Q: How does a binder grip a mostly helical surface where exposed hydrophobic side chains lie among glutamates?

A: It has to cover the greasy parts without burying charges unpartnered. Here the target is a DUF7674 domain-containing protein from Flavobacteriales, and the binder is a nanobody. Structures and binding effects alike are predicted, not measured.

Q: The target sequence is: MKNNNWTNLVDGKMNPNEYYSEMITEFPILKNEIENEEPEMVHFRMEIFSSYNIEQIKTKKHSELKRCFEFQESRIEKLNHELINAMNVSYCESLLLGECAKEMADIKELMTPKLKRFYEEYGKYYEELTKS

The starting nanobody, numbered sequentially rather than by an antibody scheme, is: QVQLVETGGGLVQAGGSLRLSCVASGGTLSSYSMGWFRQAPGKERDFVAGILRISGYQYYQDSVKGRFTISRDNAKNTVYLQMNSLKPEDTAVYYCKAFPTWSPDPSESDSVWGRGTLVTVSS

Computed backbone of the complex, before any changes:
């Protein structure tokens, strides 16, 4: 049974192989870590990118952080179902709940428009999920 | 470097239950997303279940959804796999894995595997 709170998003055609190939091209520093994980490990590959983003937040490398946000922004409407799920539960959740959670009030203002909306929609979804 | 040890495997009849444990030493389990994999004889190692380090969000391969539950007890430095309604097709060596996060130190970026524990499900 699928979790469908993202069903208002149109599934795109970009698959994980394309997405992570483009990520490695843009961020070669991540190549070995991503390739050490099997292609089917879509969520765990995304956590590698999330932790890279978090390192840029921790070290205040905002120029590199903006490059990370731009990478996501240009692809966010193209992602297939698997990648959309990984964007929610691996990328957005890591930012929302991880070690830089309290910085995110300021950091989200550095996000590009579509990514910021996606991030904030996940935050509302997460609040609904945990209200019980 | 973190080391992982699985326990709890054994022989069980179809329809039965087992709980596997994966205990971490030499590191803190809460620093890792964790997964269970299995390898049946003559097959490749397949993903079974995973749990994200921050939220505890859980994933399952479709064939085990509703039957298996992954969980984590950070105070005991342990991740569990509760396996219910076992089938002969679940027979495999089960491995736990600690997934790395990205680090400026490349030596901290390697995943870690346990040694495995055998689960045999008889009809």
């Amino acid at each position: 049974m699928k979790n469908n709170n993202w069903t208002n998003l149109v599934d795109g055609k970009m698959n994980p192989n394309e997405y992570y190939s483009e990520m490695i091209t843009e961020f070669p520093i991540l190549k070995n870590e991503i390739e050490n994980e099997e292609p089917e490990m879509v969520h765990f590959r995304m956590e590698i990118f999330s932790s890279y983003n978090i390192e840029q937040i921790k070290t205040k490398k905002h120029s590199e952080l903006k490059r990370c946000f731009e990478f996501q922004e240009s692809r966010i409407e193209k992602l297939n179902h698997e990648l959309i799920n990984a964007m929610n539960v691996s990328y957005c959740e890591s930012l929302l709940l991880g070690e830089c959670a309290k910085e995110m009030a300021d950091i989200k203002e550095l996000m590009t428009p579509k990514l910021k909306r996606f991030y904030e929609e996940y935050g509302k979804y997460y609040e609904e999920l945990t209200k019980s | 470097q973190v080391q992982l040890v699985e326990t709890g495997g054994g022989l069980v009849q179809a329809g039965g239950s087992l709980r596997l444990s994966c205990v971490a030493s030499g590191g803190t389990l809460s620093s890792y997303s964790m997964g269970w994999f299995r390898q049946a004889p003559g097959k490749e190692r397949d993903f079974v279940a995973g749990i994200l380090r921050i939220s505890g969000y859980q994933y399952y391969q479709d064939s085990v959804k509703g039957r298996f539950t992954i969980s984590r007890d950070n105070a005991k430095n342990t991740v569990y796999l509760q396996m219910n309604s076992l089938k002969p097709e679940d027979t495999a060596v089960y491995y736990c894995k600690a997934f790395p996060t990205w680090s400026p130190d490349p030596s901290e970026s390697d995943s870690v595997w346990g040694r495995g524990t055998l689960v045999t499900v008889s009809s």

Each round modifies the baseline, the best design so far. Is K97H/W102Q in CDR3 beneficial, detrimental or neutral?

A: Strongly detrimental, by prediction. In the baseline, K97 forms a salt bridge with target E37, while W102 lies against target I29, L30, E33, I48, S51, Y52 and E55. The variant has no reliable pose, and either substitution could be responsible.

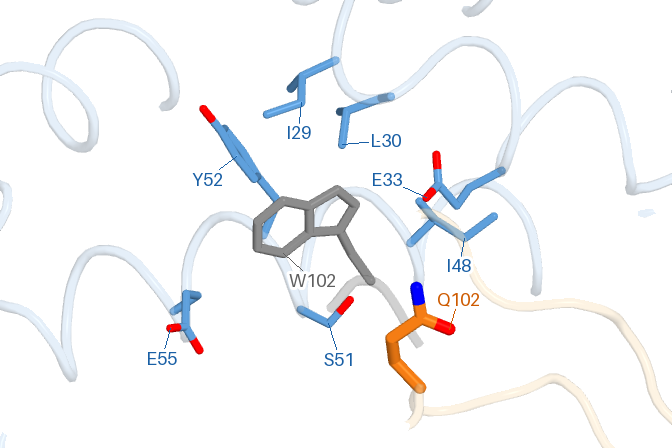
W102Q overlaid on the earlier pose near target I29, L30 and Y52, with the old side chain gray, the new one orange and target residues blue. The close-ups each come from a single predicted structure, whose polar contacts are dashed; a bond that most other predictions lack is treated as absent in the text.

Q: Does I54Y/W102Y gain or lose affinity?

A: It gains predicted affinity and becomes the baseline. In CDR2, Y54 keeps isoleucine's contacts with target S94 and L97 and also reaches G98. Y102 gives up target E33 and I48 but retains the rest, including a backbone hydrogen bond to S51. The credit cannot be divided between them.

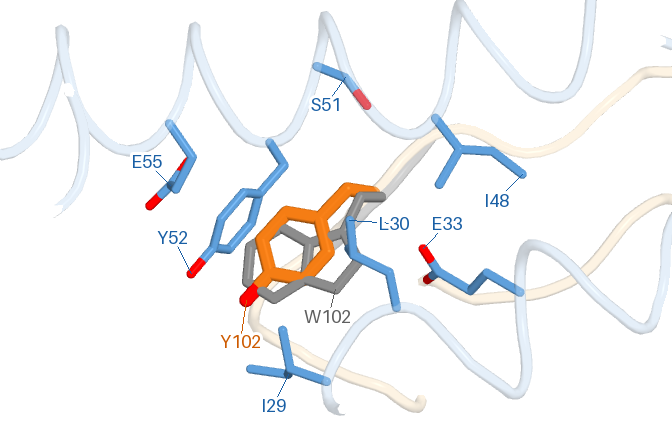
W102Y beside target I29, L30, S51 and Y52.

Q: Briefly, Y57A/F99M and binding?

A: Predicted binding is badly impaired. Alanine at CDR2 position 57 no longer reaches target V89. In CDR3, F99 touches target E37, M41 and F44, whereas methionine keeps only F44. Removing two rings probably leaves too much surface uncovered.

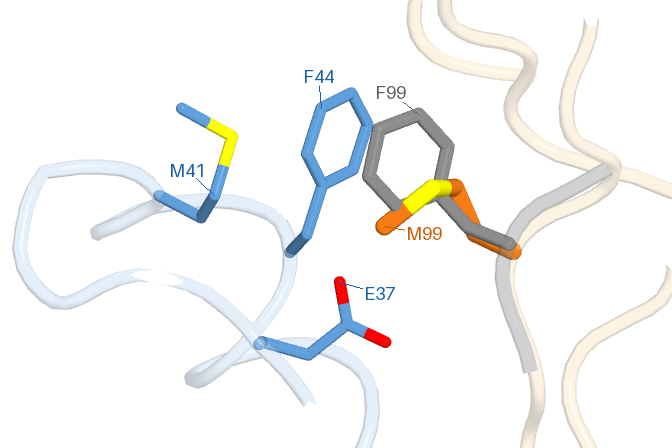
F99M with target E37, M41 and F44.

Q: If we make F99V/P104S, do we lose affinity?

A: Yes, computed affinity falls. Valine also keeps only target F44, and serine in CDR3 merely grazes target E55, where proline rested. Binder Y57 gains a hydrogen bond to target N85, apparently too little to compensate.

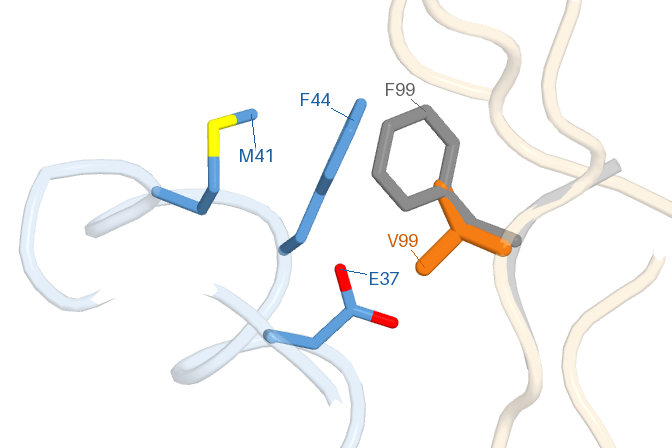
F99V with target E37, M41 and F44.

Q: Which label suits K97I?

A: Detrimental in the prediction, by a wide margin. Isoleucine cannot replace the salt bridge to target E37 and makes no lasting contact, though binder framework residue F37 picks up target M41. This lone substitution suggests that the charge pair matters.

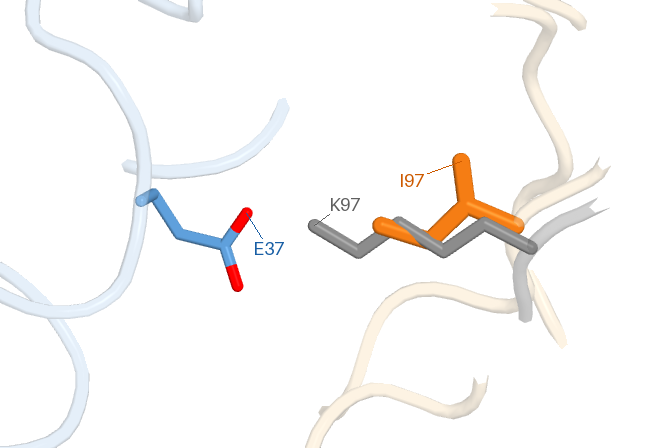
K97I near target E37.

Q: Is R53T/F99Y a gain or a loss?

A: A large predicted loss. In the baseline, R53 of CDR2 only brushes target E47, and F99 sits against E37, M41 and F44. The variant yields no trustworthy pose, so the contacts cannot tell whether removing the charge or adding the hydroxyl is at fault.

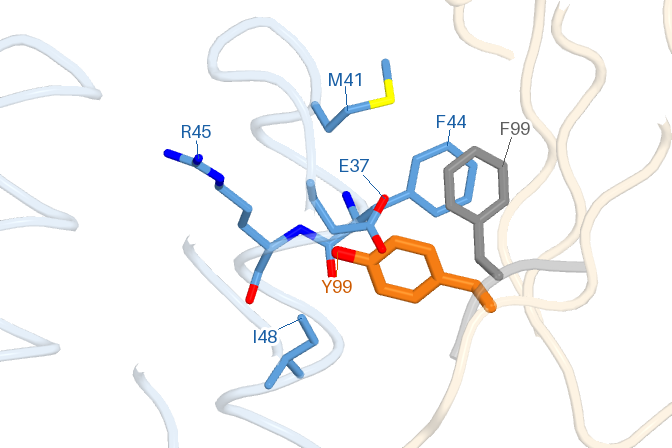
F99Y among target E37, M41, F44, R45 and I48.

Q: What does S55A/Y57L in CDR2 do to binding?

A: It has no clear predicted effect, so the baseline stays. Serine's contact with target E93 gives way to a backbone hydrogen bond from A55, and leucine covers target V89 as tyrosine does. A sizeable hydrophobic group may be enough at 57.

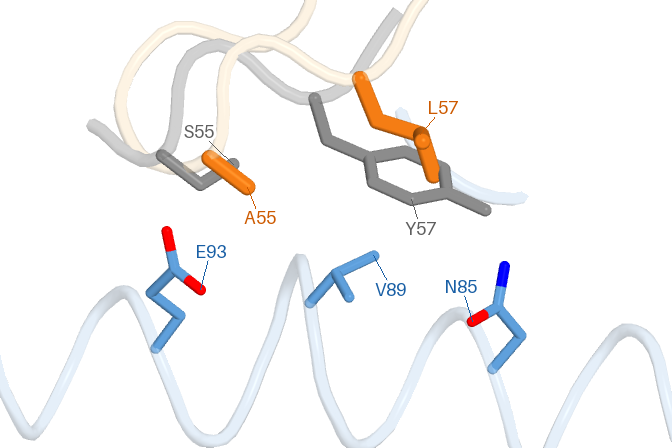
S55A/Y57L with target N85, V89 and E93.

Q: Does S55Q cost affinity?

A: No, modelled affinity rises, and Q55 is carried forward. Serine touches only target E93. Glutamine keeps that contact, adds a backbone hydrogen bond to it, and extends to target L97 and Y126, while binder Y57 gains a hydrogen bond to target N85. The extra reach plausibly explains the gain.

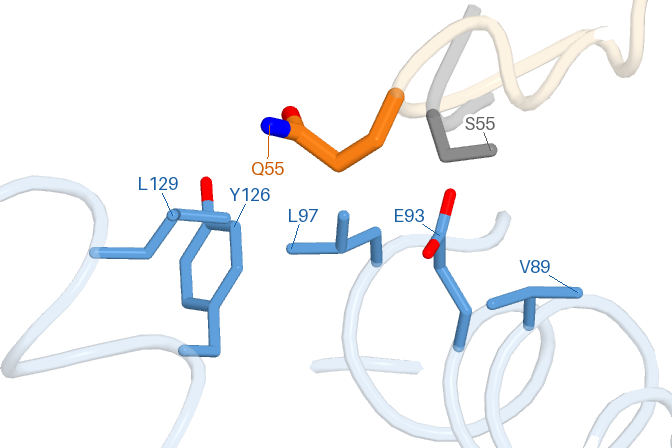
S55Q with target E93, L97 and Y126.

Q: Is P100N beneficial, detrimental or neutral?

A: Neutral, as predicted, and it is not adopted. This CDR3 proline hardly meets target E37, and asparagine finds no stable partner. Binder S109 loses its hydrogen bond to target E33 at little apparent cost.

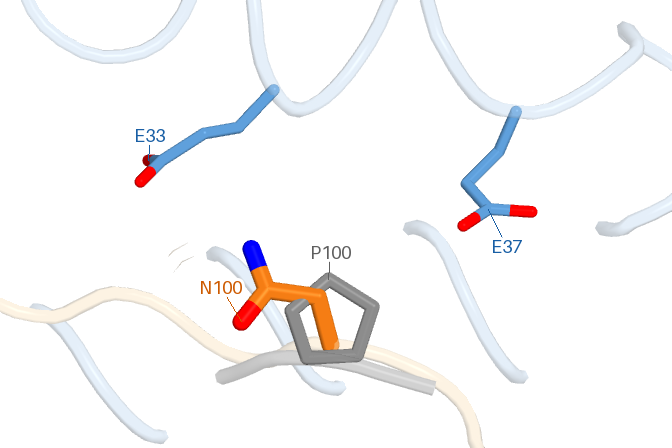
P100N near target E33 and E37.

Q: Which way does K97G move affinity?

A: Sharply down, in the prediction. Glycine removes the side chain that pairs with target E37, and no dependable pose remains. With isoleucine also faring poorly, the likely requirement is lysine's long, positively charged arm.

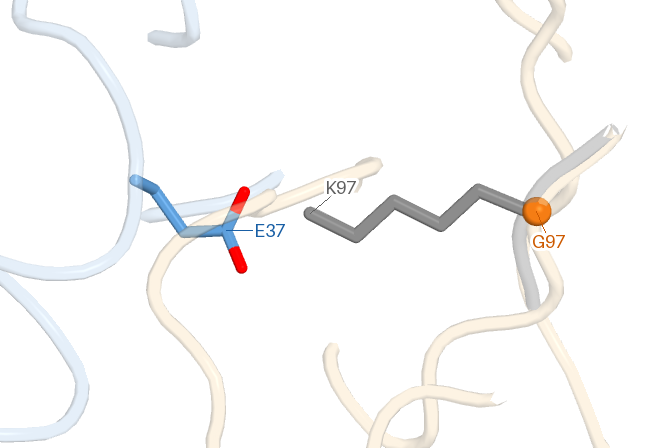
K97G overlaid on the earlier pose near target E37.

Q: And F99N/S109A, in brief?

A: It impairs predicted binding. N99 keeps target F44 and hydrogen-bonds to E47, but loses E37. A109, also in CDR3, still touches target E33 without serine's hydrogen bond, and binder F37 gains target M41. Since that bond seemed dispensable with P100N, the missing ring is the likelier cause, though it is not isolated.

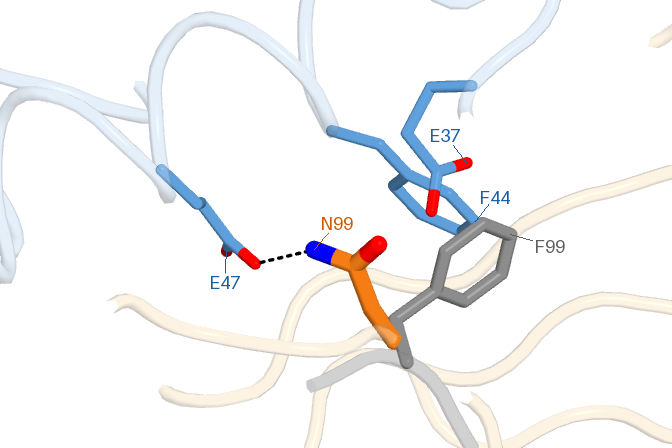
F99N with target E37, F44 and E47.

Q: If we make Y59H/S111R, does affinity drop?

A: Yes, predicted affinity drops steeply. H59 in CDR2 touches target H43 and F44, as tyrosine does. In CDR3, S111 only skims target E37, whereas arginine forms a salt bridge with it and hydrogen-bonds to the backbone of target E33. However, the pose shifts and binder S109 loses its packing against E33. A new salt bridge does not guarantee a better interface.

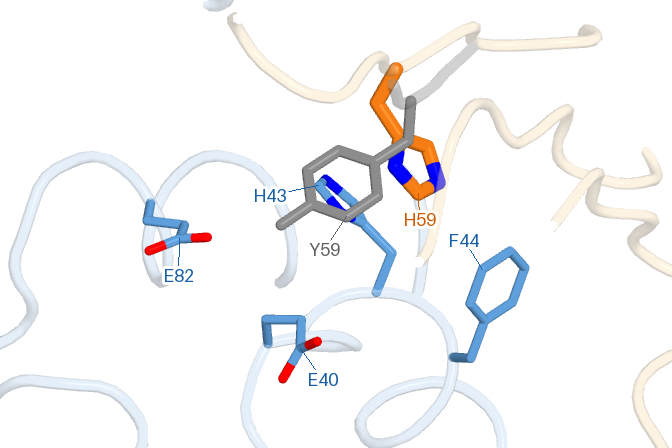
Y59H among target E40, H43, F44 and E82.

Q: How would you label Y102L?

A: Strongly detrimental, according to the prediction. Tyrosine spans target I29, L30, S51, Y52 and E55, while the leucine variant has no credible pose. Both tryptophan and tyrosine sit well here, so the patch seems to need a broad aromatic face beyond hydrophobicity alone.

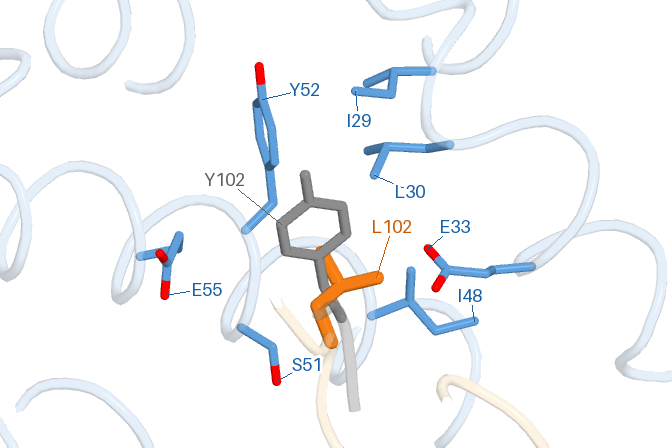
Y102L with target I29, L30, S51 and Y52.

Q: Does Y59F lose or gain affinity?

A: It gains computed affinity and becomes the baseline. Phenylalanine keeps target H43 and F44, and binder L52 loses its contact with H43, so the contacts do not explain the gain. Perhaps a ring with no polar group is easier to bury here.

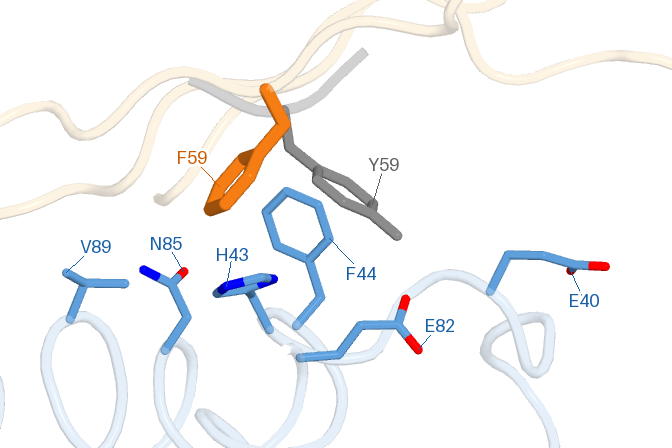
Y59F with target H43, F44 and neighboring residues.

Q: R53H and binding?

A: Predicted binding is greatly impaired. In this baseline, R53 forms a salt bridge with target E47. Histidine, shorter and mostly uncharged, scarcely reaches it, so the lost charge pair is the probable cause.

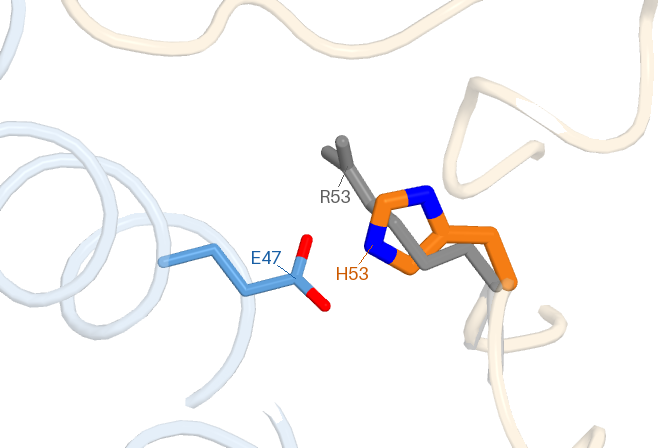
R53H near target E47.

Q: Do we lose affinity with S33A?

A: Yes, modelled affinity falls. Alanine at this CDR1 position still touches target F44 but lacks the hydroxyl that hydrogen-bonds to target E47. That glutamate appears to benefit from both its partners.

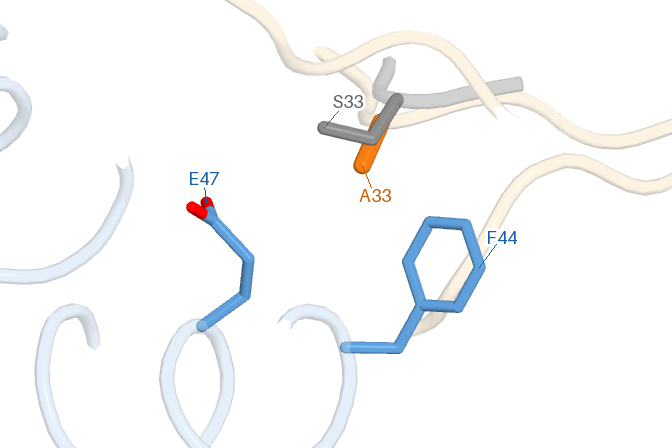
S33A with target F44 and E47.

Q: Is G56R beneficial, detrimental or neutral?

A: Detrimental, by prediction. Glycine in CDR2 has only a glancing contact with target E93. Arginine forms a salt bridge there and reaches target Y126 and L129, but binder Q55 loses its backbone hydrogen bond and its packing against E93 and L97. The new contacts seem to displace more useful ones.

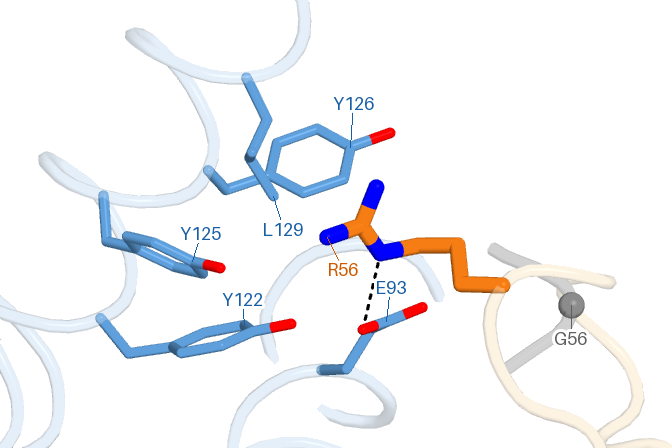
G56R with target E93, Y126 and L129.

Q: Which design is best overall?

A: The one carrying I54Y/S55Q/Y59F/W102Y, which has a confidently modelled interface and is predicted to bind far better than the start. Its sequence is: QVQLVETGGGLVQAGGSLRLSCVASGGTLSSYSMGWFRQAPGKERDFVAGILRYQGYQFYQDSVKGRFTISRDNAKNTVYLQMNSLKPEDTAVYYCKAFPTYSPDPSESDSVWGRGTLVTVSS

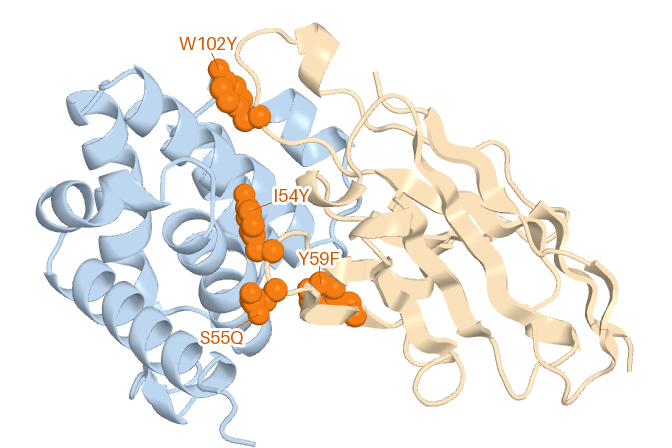
The final complex, with the target pale blue, the binder pale orange and the substituted side chains as orange spheres.

Q: What does this target want from a binder?

A: The predictions favor specific partners for its glutamates: binder K97 for target E37, and binder R53 with the S33 hydroxyl for target E47.

They also favor rings on the hydrophobic patches. That means tyrosine or tryptophan at binder 102 against target I29, L30 and Y52, and phenylalanine at 59 against target H43 and F44. Phenylalanine at 99 looks worth keeping over target M41 and F44, although it is only ever replaced alongside another residue. In CDR2, Q55 reaches target E93, L97 and Y126, with Y54 beside it and tyrosine or leucine at 57 covering target V89.

The predictions argue against stripping those charged or hydrogen-bonding partners, swapping the ring at 102 for leucine, or adding an arginine whose salt bridge comes at the expense of existing contacts.